Biochemist: The target is an SMI1/KNR4 family protein from Chryseobacterium sp. KBW03: MGVQPDMIKAKEKELSIQLTDELSIFFQNISKLILEGVEINFTELADETIQKKQYLTLGEFWLYGDGDQLLYNLENHHIYIFAHENQPPKAIKVANSFTDFIEKKLVTYLKEYE

The starting antibody Fv is: VH: EVQLVQSGPELKKPGASVKVSCKASGYTSKKYAMNWVRQAPGQGLEWMGWIIVYDSKPTYADDFKGRFVFSLDTSVSTAYLQISSLKAEDTAVYYCERGSFSNNWGQGTLVTVSS VL: DIQVTQSPSSLSASVGDRVTITCITSTDVFEVLNWYQQKPGKVPKLLISGASTLQPGVPSRFSGSGSGTDFTLTISSLQPEDVATYYCLQLSYLPLTFGQGTKVEIK

In silico complex, binder last:
Amino acid sequence: MGVQPDMIKAKEKELSIQLTDELSIFFQNISKLILEGVEINFTELADETIQKKQYLTLGEFWLYGDGDQLLYNLENHHIYIFAHENQPPKAIKVANSFTDFIEKKLVTYLKEYE
Amino acid sequence: EVQLVQSGPELKKPGASVKVSCKASGYTSKKYAMNWVRQAPGQGLEWMGWIIVYDSKPTYADDFKGRFVFSLDTSVSTAYLQISSLKAEDTAVYYCERGSFSNNWGQGTLVTVSS
Amino acid sequence: DIQVTQSPSSLSASVGDRVTITCITSTDVFEVLNWYQQKPGKVPKLLISGASTLQPGVPSRFSGSGSGTDFTLTISSLQPEDVATYYCLQLSYLPLTFGQGTKVEIK
């Protein structure tokens, strides 16, 4: 089930951010997504600063095998994973947009599992 | 301190089956994929597929759909590769590898298929 | 499937030489490309993750660069212990695909 618009506004106020249209539309349709290798959860959205850049933590992504955090860059809207084994921790770009991440990476997994 | 220890080398005849084990130690999370990688003698590395430990769901590269089966026994933190109807071209070293952004490879298991 | 073309297939260089190995992918893989070293008779070892992140314990003469479709592994000053076959791996999309490898030898 999706998130009501007033709940989205409440989260934006809590975090002092504005969700992009692509994220807002996604969460209005799905509040929590759990698939093989990924978890995205509206209630667990959080802001994170890595190397002086602002990210929104969307959830976890373990497609690459380490339970890495899935990140949304609030400035360029690209998708990253947090490579926690590096020192210092480093974000690695994995997609140009949230929509591309869903459609080009996750949809491929859905096809293989259907 | 995660370590992957694989079962020992196997000598098999064509038509037999083999089951390679890969035991993970020092690992506390189920949120990872165990990869299987093949290397035939004198050849490069070839991704066979993976099994996602969280839900035991395997994915196979096209060339490995059929006779190759990935499985898990989470009670002993062990992943398995089973190859049925062995052929001479299955002769290779088989590696398990945890996570692609970390350096965690098993030592490899040589499977030799010879009459 | 994403093709990963590694070049050269082999090279021979002197100790101290700068060595460059490239990987070209058939589609954009962003920064999601790893480099591995496999010494004769040994298991593969991850050198560089995510295009450019040097792994712990790897000598600083190794470096990686690139994004999108063009990637480079550089050894700034080749050493005798660097004799190995080097592989790249794209892991942005299934199936994961290795390059065919580059065998590095000392003259």

Where does it sit?

Structural biologist: Every structure and binding change here is a model's prediction, not an observation. Numbering is sequential along each chain, and residues without a VH or VL label are the target's. VH loops surround the W62–D66 loop, whose Y64 meets both chains. VL CDR1 lies along the I92–A95 strand, and VL CDR3 reaches the helix bearing K104.

Biochemist: Does VL V32->L + VL T53->I enhance affinity over the start?

Structural biologist: Yes, predicted affinity rises, making this the current lead. VL L32 keeps valine's contacts with Y64 and V94, while VL I53 adds I92 to threonine's contact with N86. More nonpolar coverage probably helps, though neither change can be credited alone.

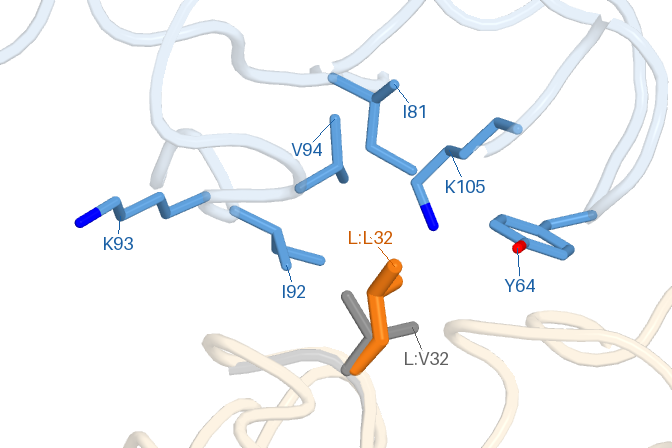
VL V32->L near Y64 and V94, with the old side chain gray, the new one orange and target residues blue. The close-ups each come from a single predicted structure, whose polar contacts are dashed; the discussion ignores those that don't recur across predictions.

Biochemist: True or false: VH P58->R + VH S102->T changes binding very little.

Structural biologist: True, as modelled. VH position 58 only grazes Y113 either way, and VH T102 loses serine's faint touch on Y64. Both seem peripheral, and the current lead stays.

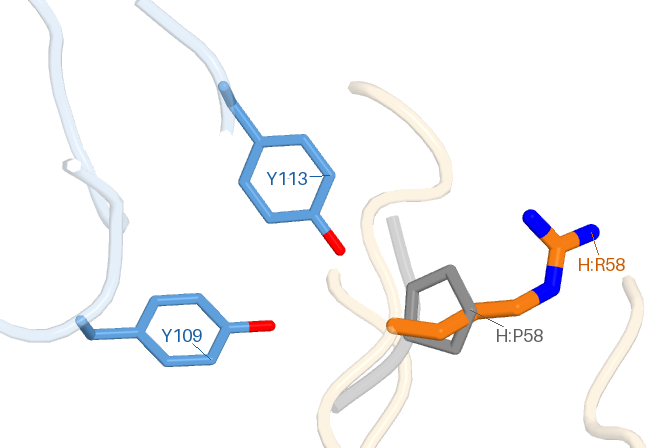
VH P58->R with Y109 and Y113.

Biochemist: Do VH P58->T and the current lead bind about equally?

Structural biologist: Yes, by prediction, so it is set aside. Threonine, like proline and arginine, merely brushes Y113, probably too lightly for its chemistry to matter.

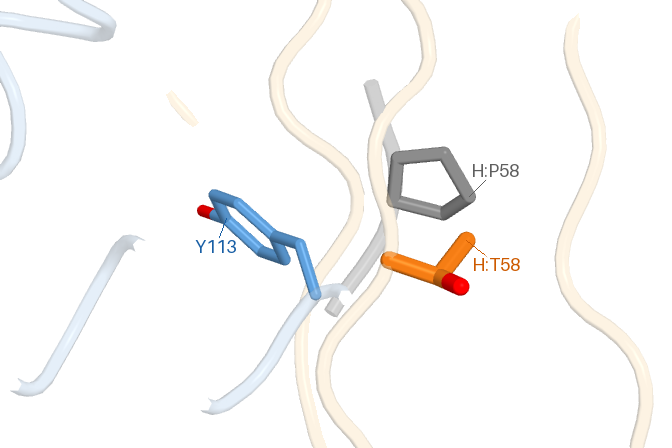
VH P58->T with Y113.

Biochemist: Should I expect VH W50->V + VL S92->Q to leave binding intact?

Structural biologist: Yes, expect it intact, with no new lead. The small valine gives up most of tryptophan's contact with L63, and other contacts with Y64 shift. VL Q92 keeps serine's hydrogen bonds to K105 and adds backbone-involving ones to Y64 and V94. Gains and losses may cancel.

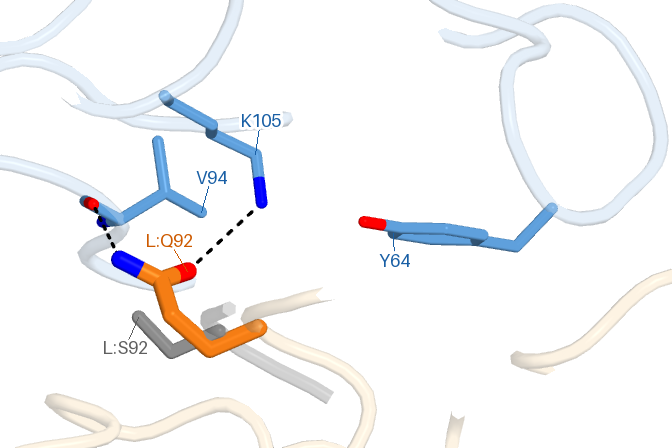
VL S92->Q with Y64, V94 and K105.

Biochemist: What affinity change is expected for VH K31->R + VL G50->L?

Structural biologist: A predicted decrease, so both are dropped. Arginine preserves lysine's salt bridges to E39 and E60. VL L50 presses on I92, which glycine hardly reaches, but VH F101 loses I92 and VL E31 loses its hydrogen bonds to the K93 backbone. The added bulk may displace its neighbors.

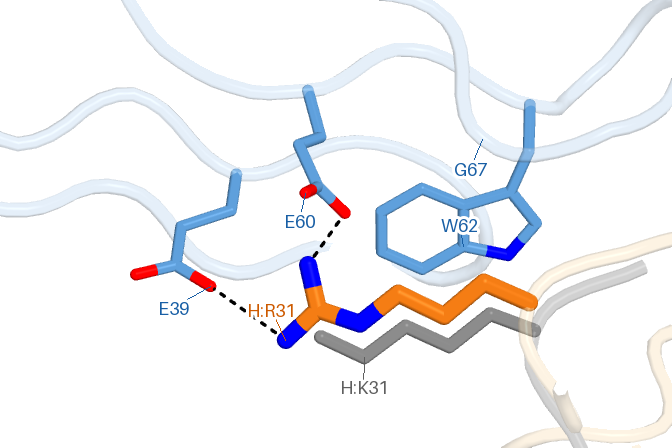
VH K31->R with E39, E60 and W62.

Biochemist: Does VL F30->Y + VL E31->L strengthen binding?

Structural biologist: No, predicted binding gets much weaker, and the current lead stands. Tyrosine covers K93 through N96 as phenylalanine does. VL L31, however, trades glutamate's packing and backbone hydrogen bonds at K93 for contact with I92. Losing that grip on the strand is the likelier cause, though it isn't isolated.

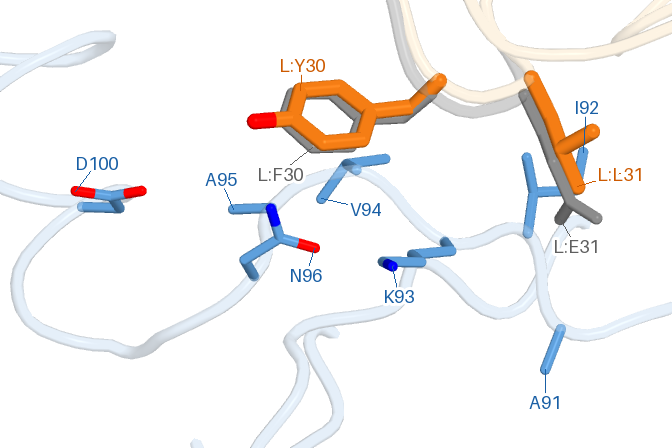
VL F30->Y + VL E31->L along I92 to N96.

Biochemist: Does VL Y93->K enhance affinity?

Structural biologist: No, computed affinity is comparable, so it isn't kept. Tyrosine rests against K104, whereas lysine finds no lasting partner. The aromatic contact apparently contributes little.

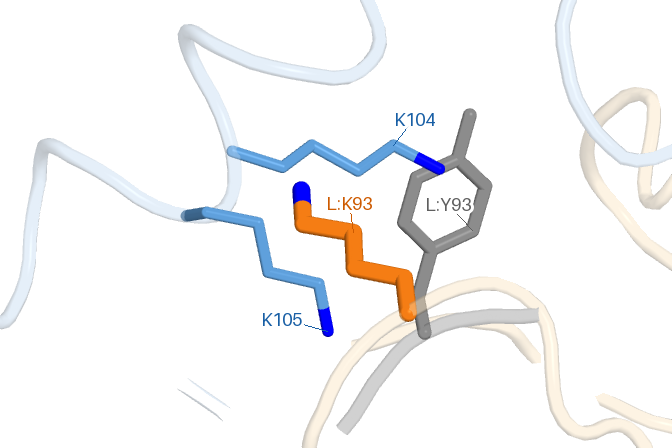
VL Y93->K with K104 and K105.

Biochemist: True or false: VH S100->L changes binding very little.

Structural biologist: False; predicted binding improves, and this becomes the current lead. Leucine keeps serine's backbone hydrogen bond with Y64 and adds side-chain packing, plausibly burying more of that aromatic residue. VL I53 also gains P88, and VL L54 a backbone hydrogen bond with Q87.

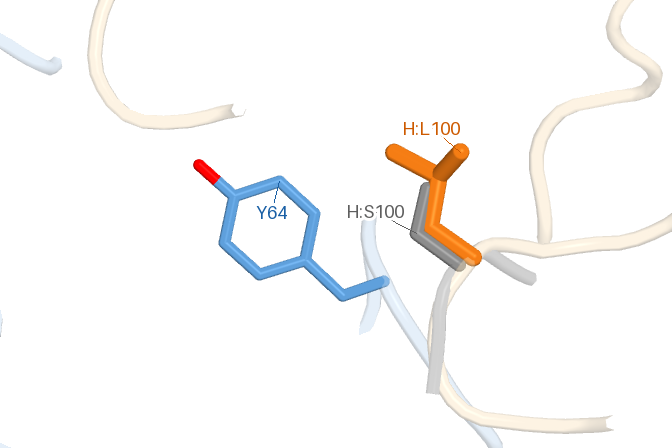
VH S100->L with Y64.

Biochemist: Does VH F101->W + VL I53->V bind about as well as the current lead?

Structural biologist: No, it is predicted to bind worse and is discarded. Tryptophan holds Y64, swaps I81 for G65 and I92, and hydrogen-bonds to D68. The shorter valine loses P88 and I92 while gaining K90, and VL E31 loses its backbone pairing with K93. The new contacts apparently don't repay those losses.

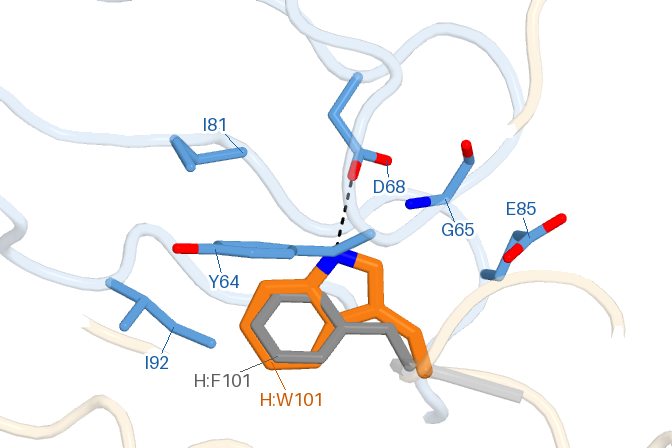
VH F101->W with Y64, D68, I81 and I92.

Biochemist: Should VH Y54->M + VH R98->H leave binding intact, or change it?

Structural biologist: Leave it intact, the model says, and the current lead remains. Methionine replaces tyrosine's nonpolar contact with W62. Histidine forfeits arginine's salt bridge to D66, which may therefore be dispensable.

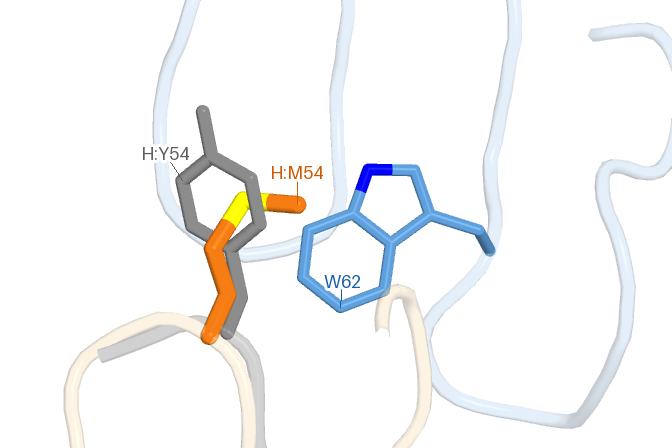
VH Y54->M with W62.

Biochemist: What is the expected affinity change for VH K30->F + VL F30->M?

Structural biologist: A large predicted decrease, so neither is kept. The VH change loses just a glancing contact with W62. VL M30 reaches only K93, where the ring spans K93 through N96, and VL E31 loses its K90 salt bridge and K93 backbone pairing. I infer that a broad ring steadies this loop on the strand.

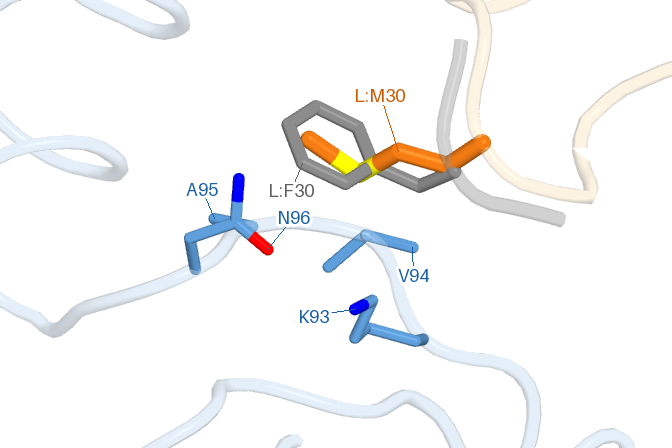
VL F30->M with K93 to N96.

Biochemist: Does VH D55->G + VL L91->I strengthen binding?

Structural biologist: No, modelled binding weakens, and the pair is dropped. Glycine removes a like charge beside E36, but also the packing there. Isoleucine retains leucine's contacts with Y64. Elsewhere contacts shuffle, and VL E31 loses its K90 salt bridge, but no clear cause emerges.

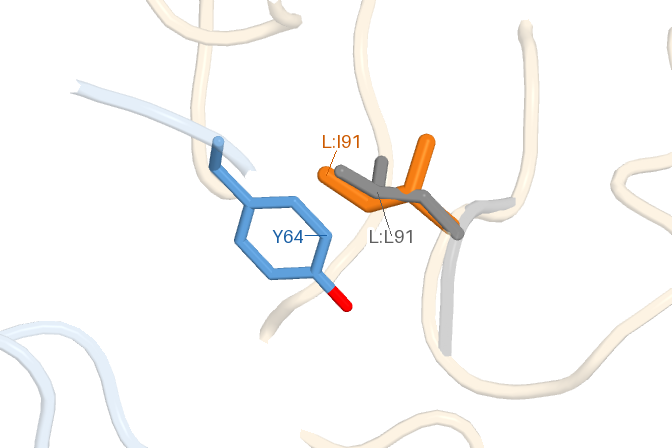
VL L91->I with Y64.

Biochemist: Does VH G99->L + VL Y93->D enhance affinity?

Structural biologist: Yes, predicted affinity is enhanced, and it becomes the current lead. Glycine scarcely meets Y64, whereas VH L99 lies against G65 and D66. VL D93 turns tyrosine's faint contact into a salt bridge with K104, and VL S92 shifts its hydrogen bonds from K105 to K104. Added packing, complementary charge or both could explain it.

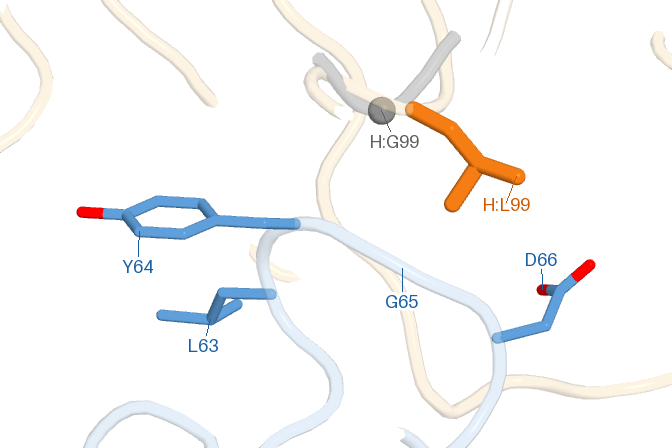
VH G99->L with L63 to D66.

Biochemist: True or false: VH S56->G + VL L96->F changes binding very little.

Structural biologist: True in the prediction, so the current lead holds. VH position 56 has no lasting contact either way. VL F96 reaches Y64, unlike leucine, but VH Y54 loses I34, perhaps offsetting that.

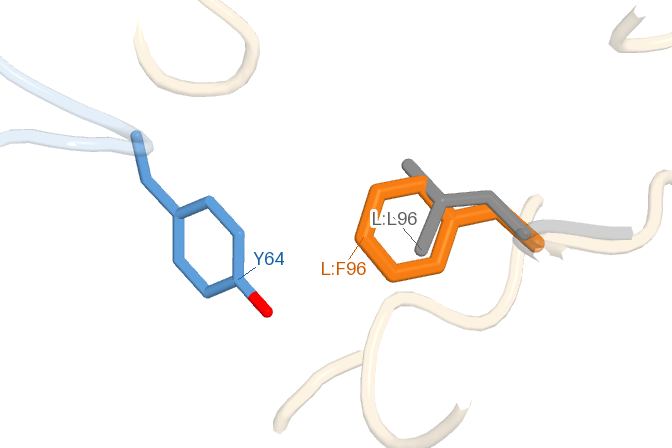
VL L96->F with Y64.

Biochemist: Does VH Y32->H + VH L100->F bind about as well as the current lead?

Structural biologist: Yes, about equally as computed, and it isn't adopted. Histidine skims W62 and L63 as tyrosine does. Phenylalanine reproduces leucine's packing and backbone bond with Y64, suggesting either sizeable hydrophobe serves.

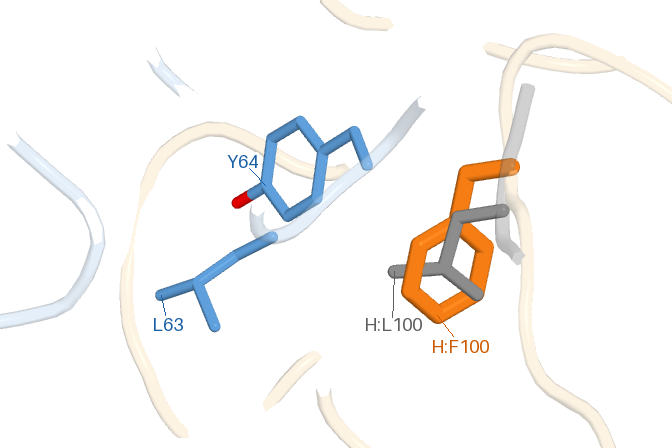
VH L100->F with L63 and Y64.

Biochemist: Should VH S56->G alone leave binding intact?

Structural biologist: Yes, predicted binding is intact, and serine stays. Neither residue engages the target steadily.

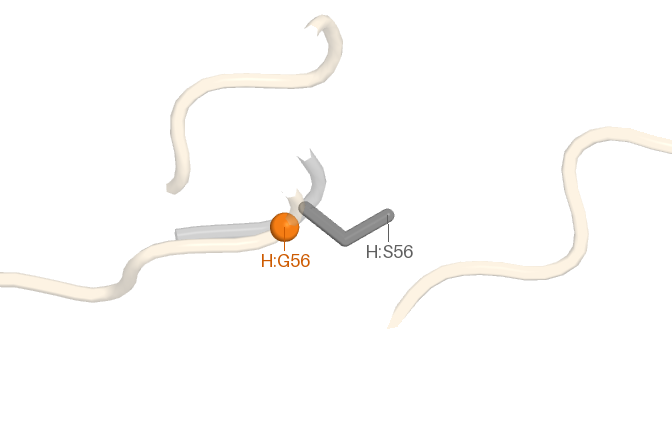
VH S56->G, with no target residue close enough to draw.

Biochemist: What affinity change is expected for VL D28->E?

Structural biologist: None to speak of is predicted, so aspartate stays. Its marginal contact with N96 disappears with glutamate, seemingly at no cost.

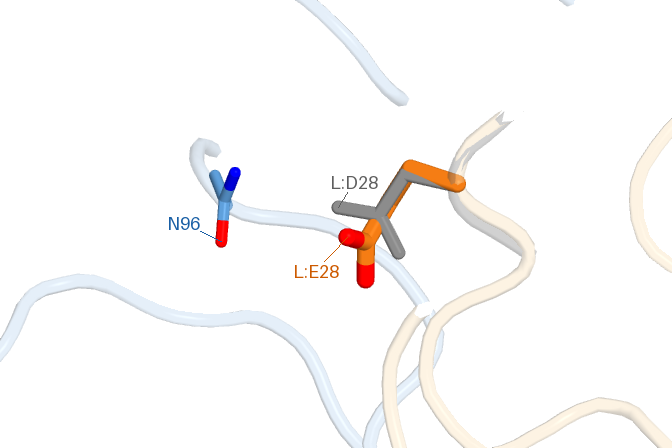
VL D28->E with N96.

Biochemist: Does VH A33->Y + VH I52->E strengthen binding?

Structural biologist: No, predicted binding gets weaker, and both are dropped. Alanine hardly reaches L63, while tyrosine contacts G37, W62 and L63 and hydrogen-bonds to the G37 backbone. Glutamate, though, replaces isoleucine's packing on E36, W62 and L63 with a hydrogen bond to W62. A negative charge probably suits that greasy patch beside E36 poorly.

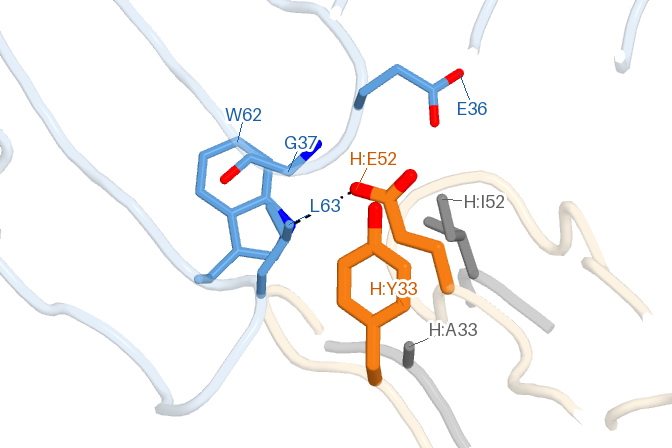
VH A33->Y + VH I52->E with E36, G37, W62 and L63.

Biochemist: Which design is best overall?

Structural biologist: The one carrying VH G99->L + VH S100->L + VL V32->L + VL T53->I + VL Y93->D, predicted to bind far better than the start, with a confidently modelled interface: VH: EVQLVQSGPELKKPGASVKVSCKASGYTSKKYAMNWVRQAPGQGLEWMGWIIVYDSKPTYADDFKGRFVFSLDTSVSTAYLQISSLKAEDTAVYYCERLLFSNNWGQGTLVTVSS VL: DIQVTQSPSSLSASVGDRVTITCITSTDVFELLNWYQQKPGKVPKLLISGASILQPGVPSRFSGSGSGTDFTLTISSLQPEDVATYYCLQLSDLPLTFGQGTKVEIK

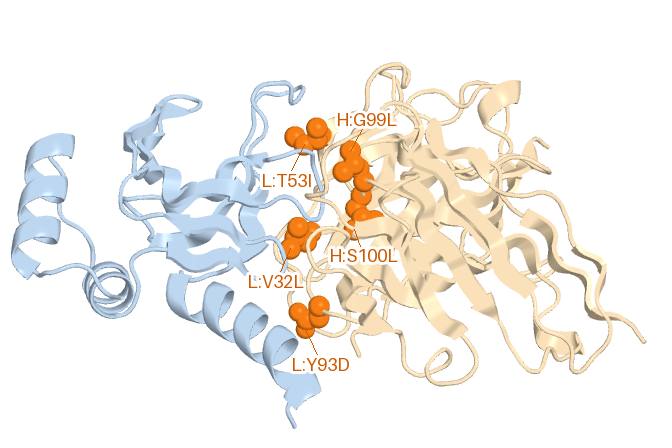
The final complex, with the target pale blue, the binder pale orange and changed side chains as orange spheres.

Biochemist: So what does this target want from a binder?

Structural biologist: The predictions favor hydrophobic coverage of the Y64 loop: leucine or phenylalanine at VH 100, the clearest single gain, alongside VH L99, VH F101, VL L32 and VL L91. On the strand they favor a ring at VL 30, VL E31 paired with K93, and VL I53 against I92. Nonpolar VH I52 suits W62 and L63, while VH K31 opposite E39 and VL D93 opposite K104 match the target's charges.

Above all, they disfavor disturbing VL E31: every candidate that loses its K93 backbone pairing is predicted to bind worse. Bulk at VL 50 and an acid at VH 52 also look risky, though each appears only in a paired change. Peripheral positions such as VH 56, VH 58 and VL 28 seem to offer little.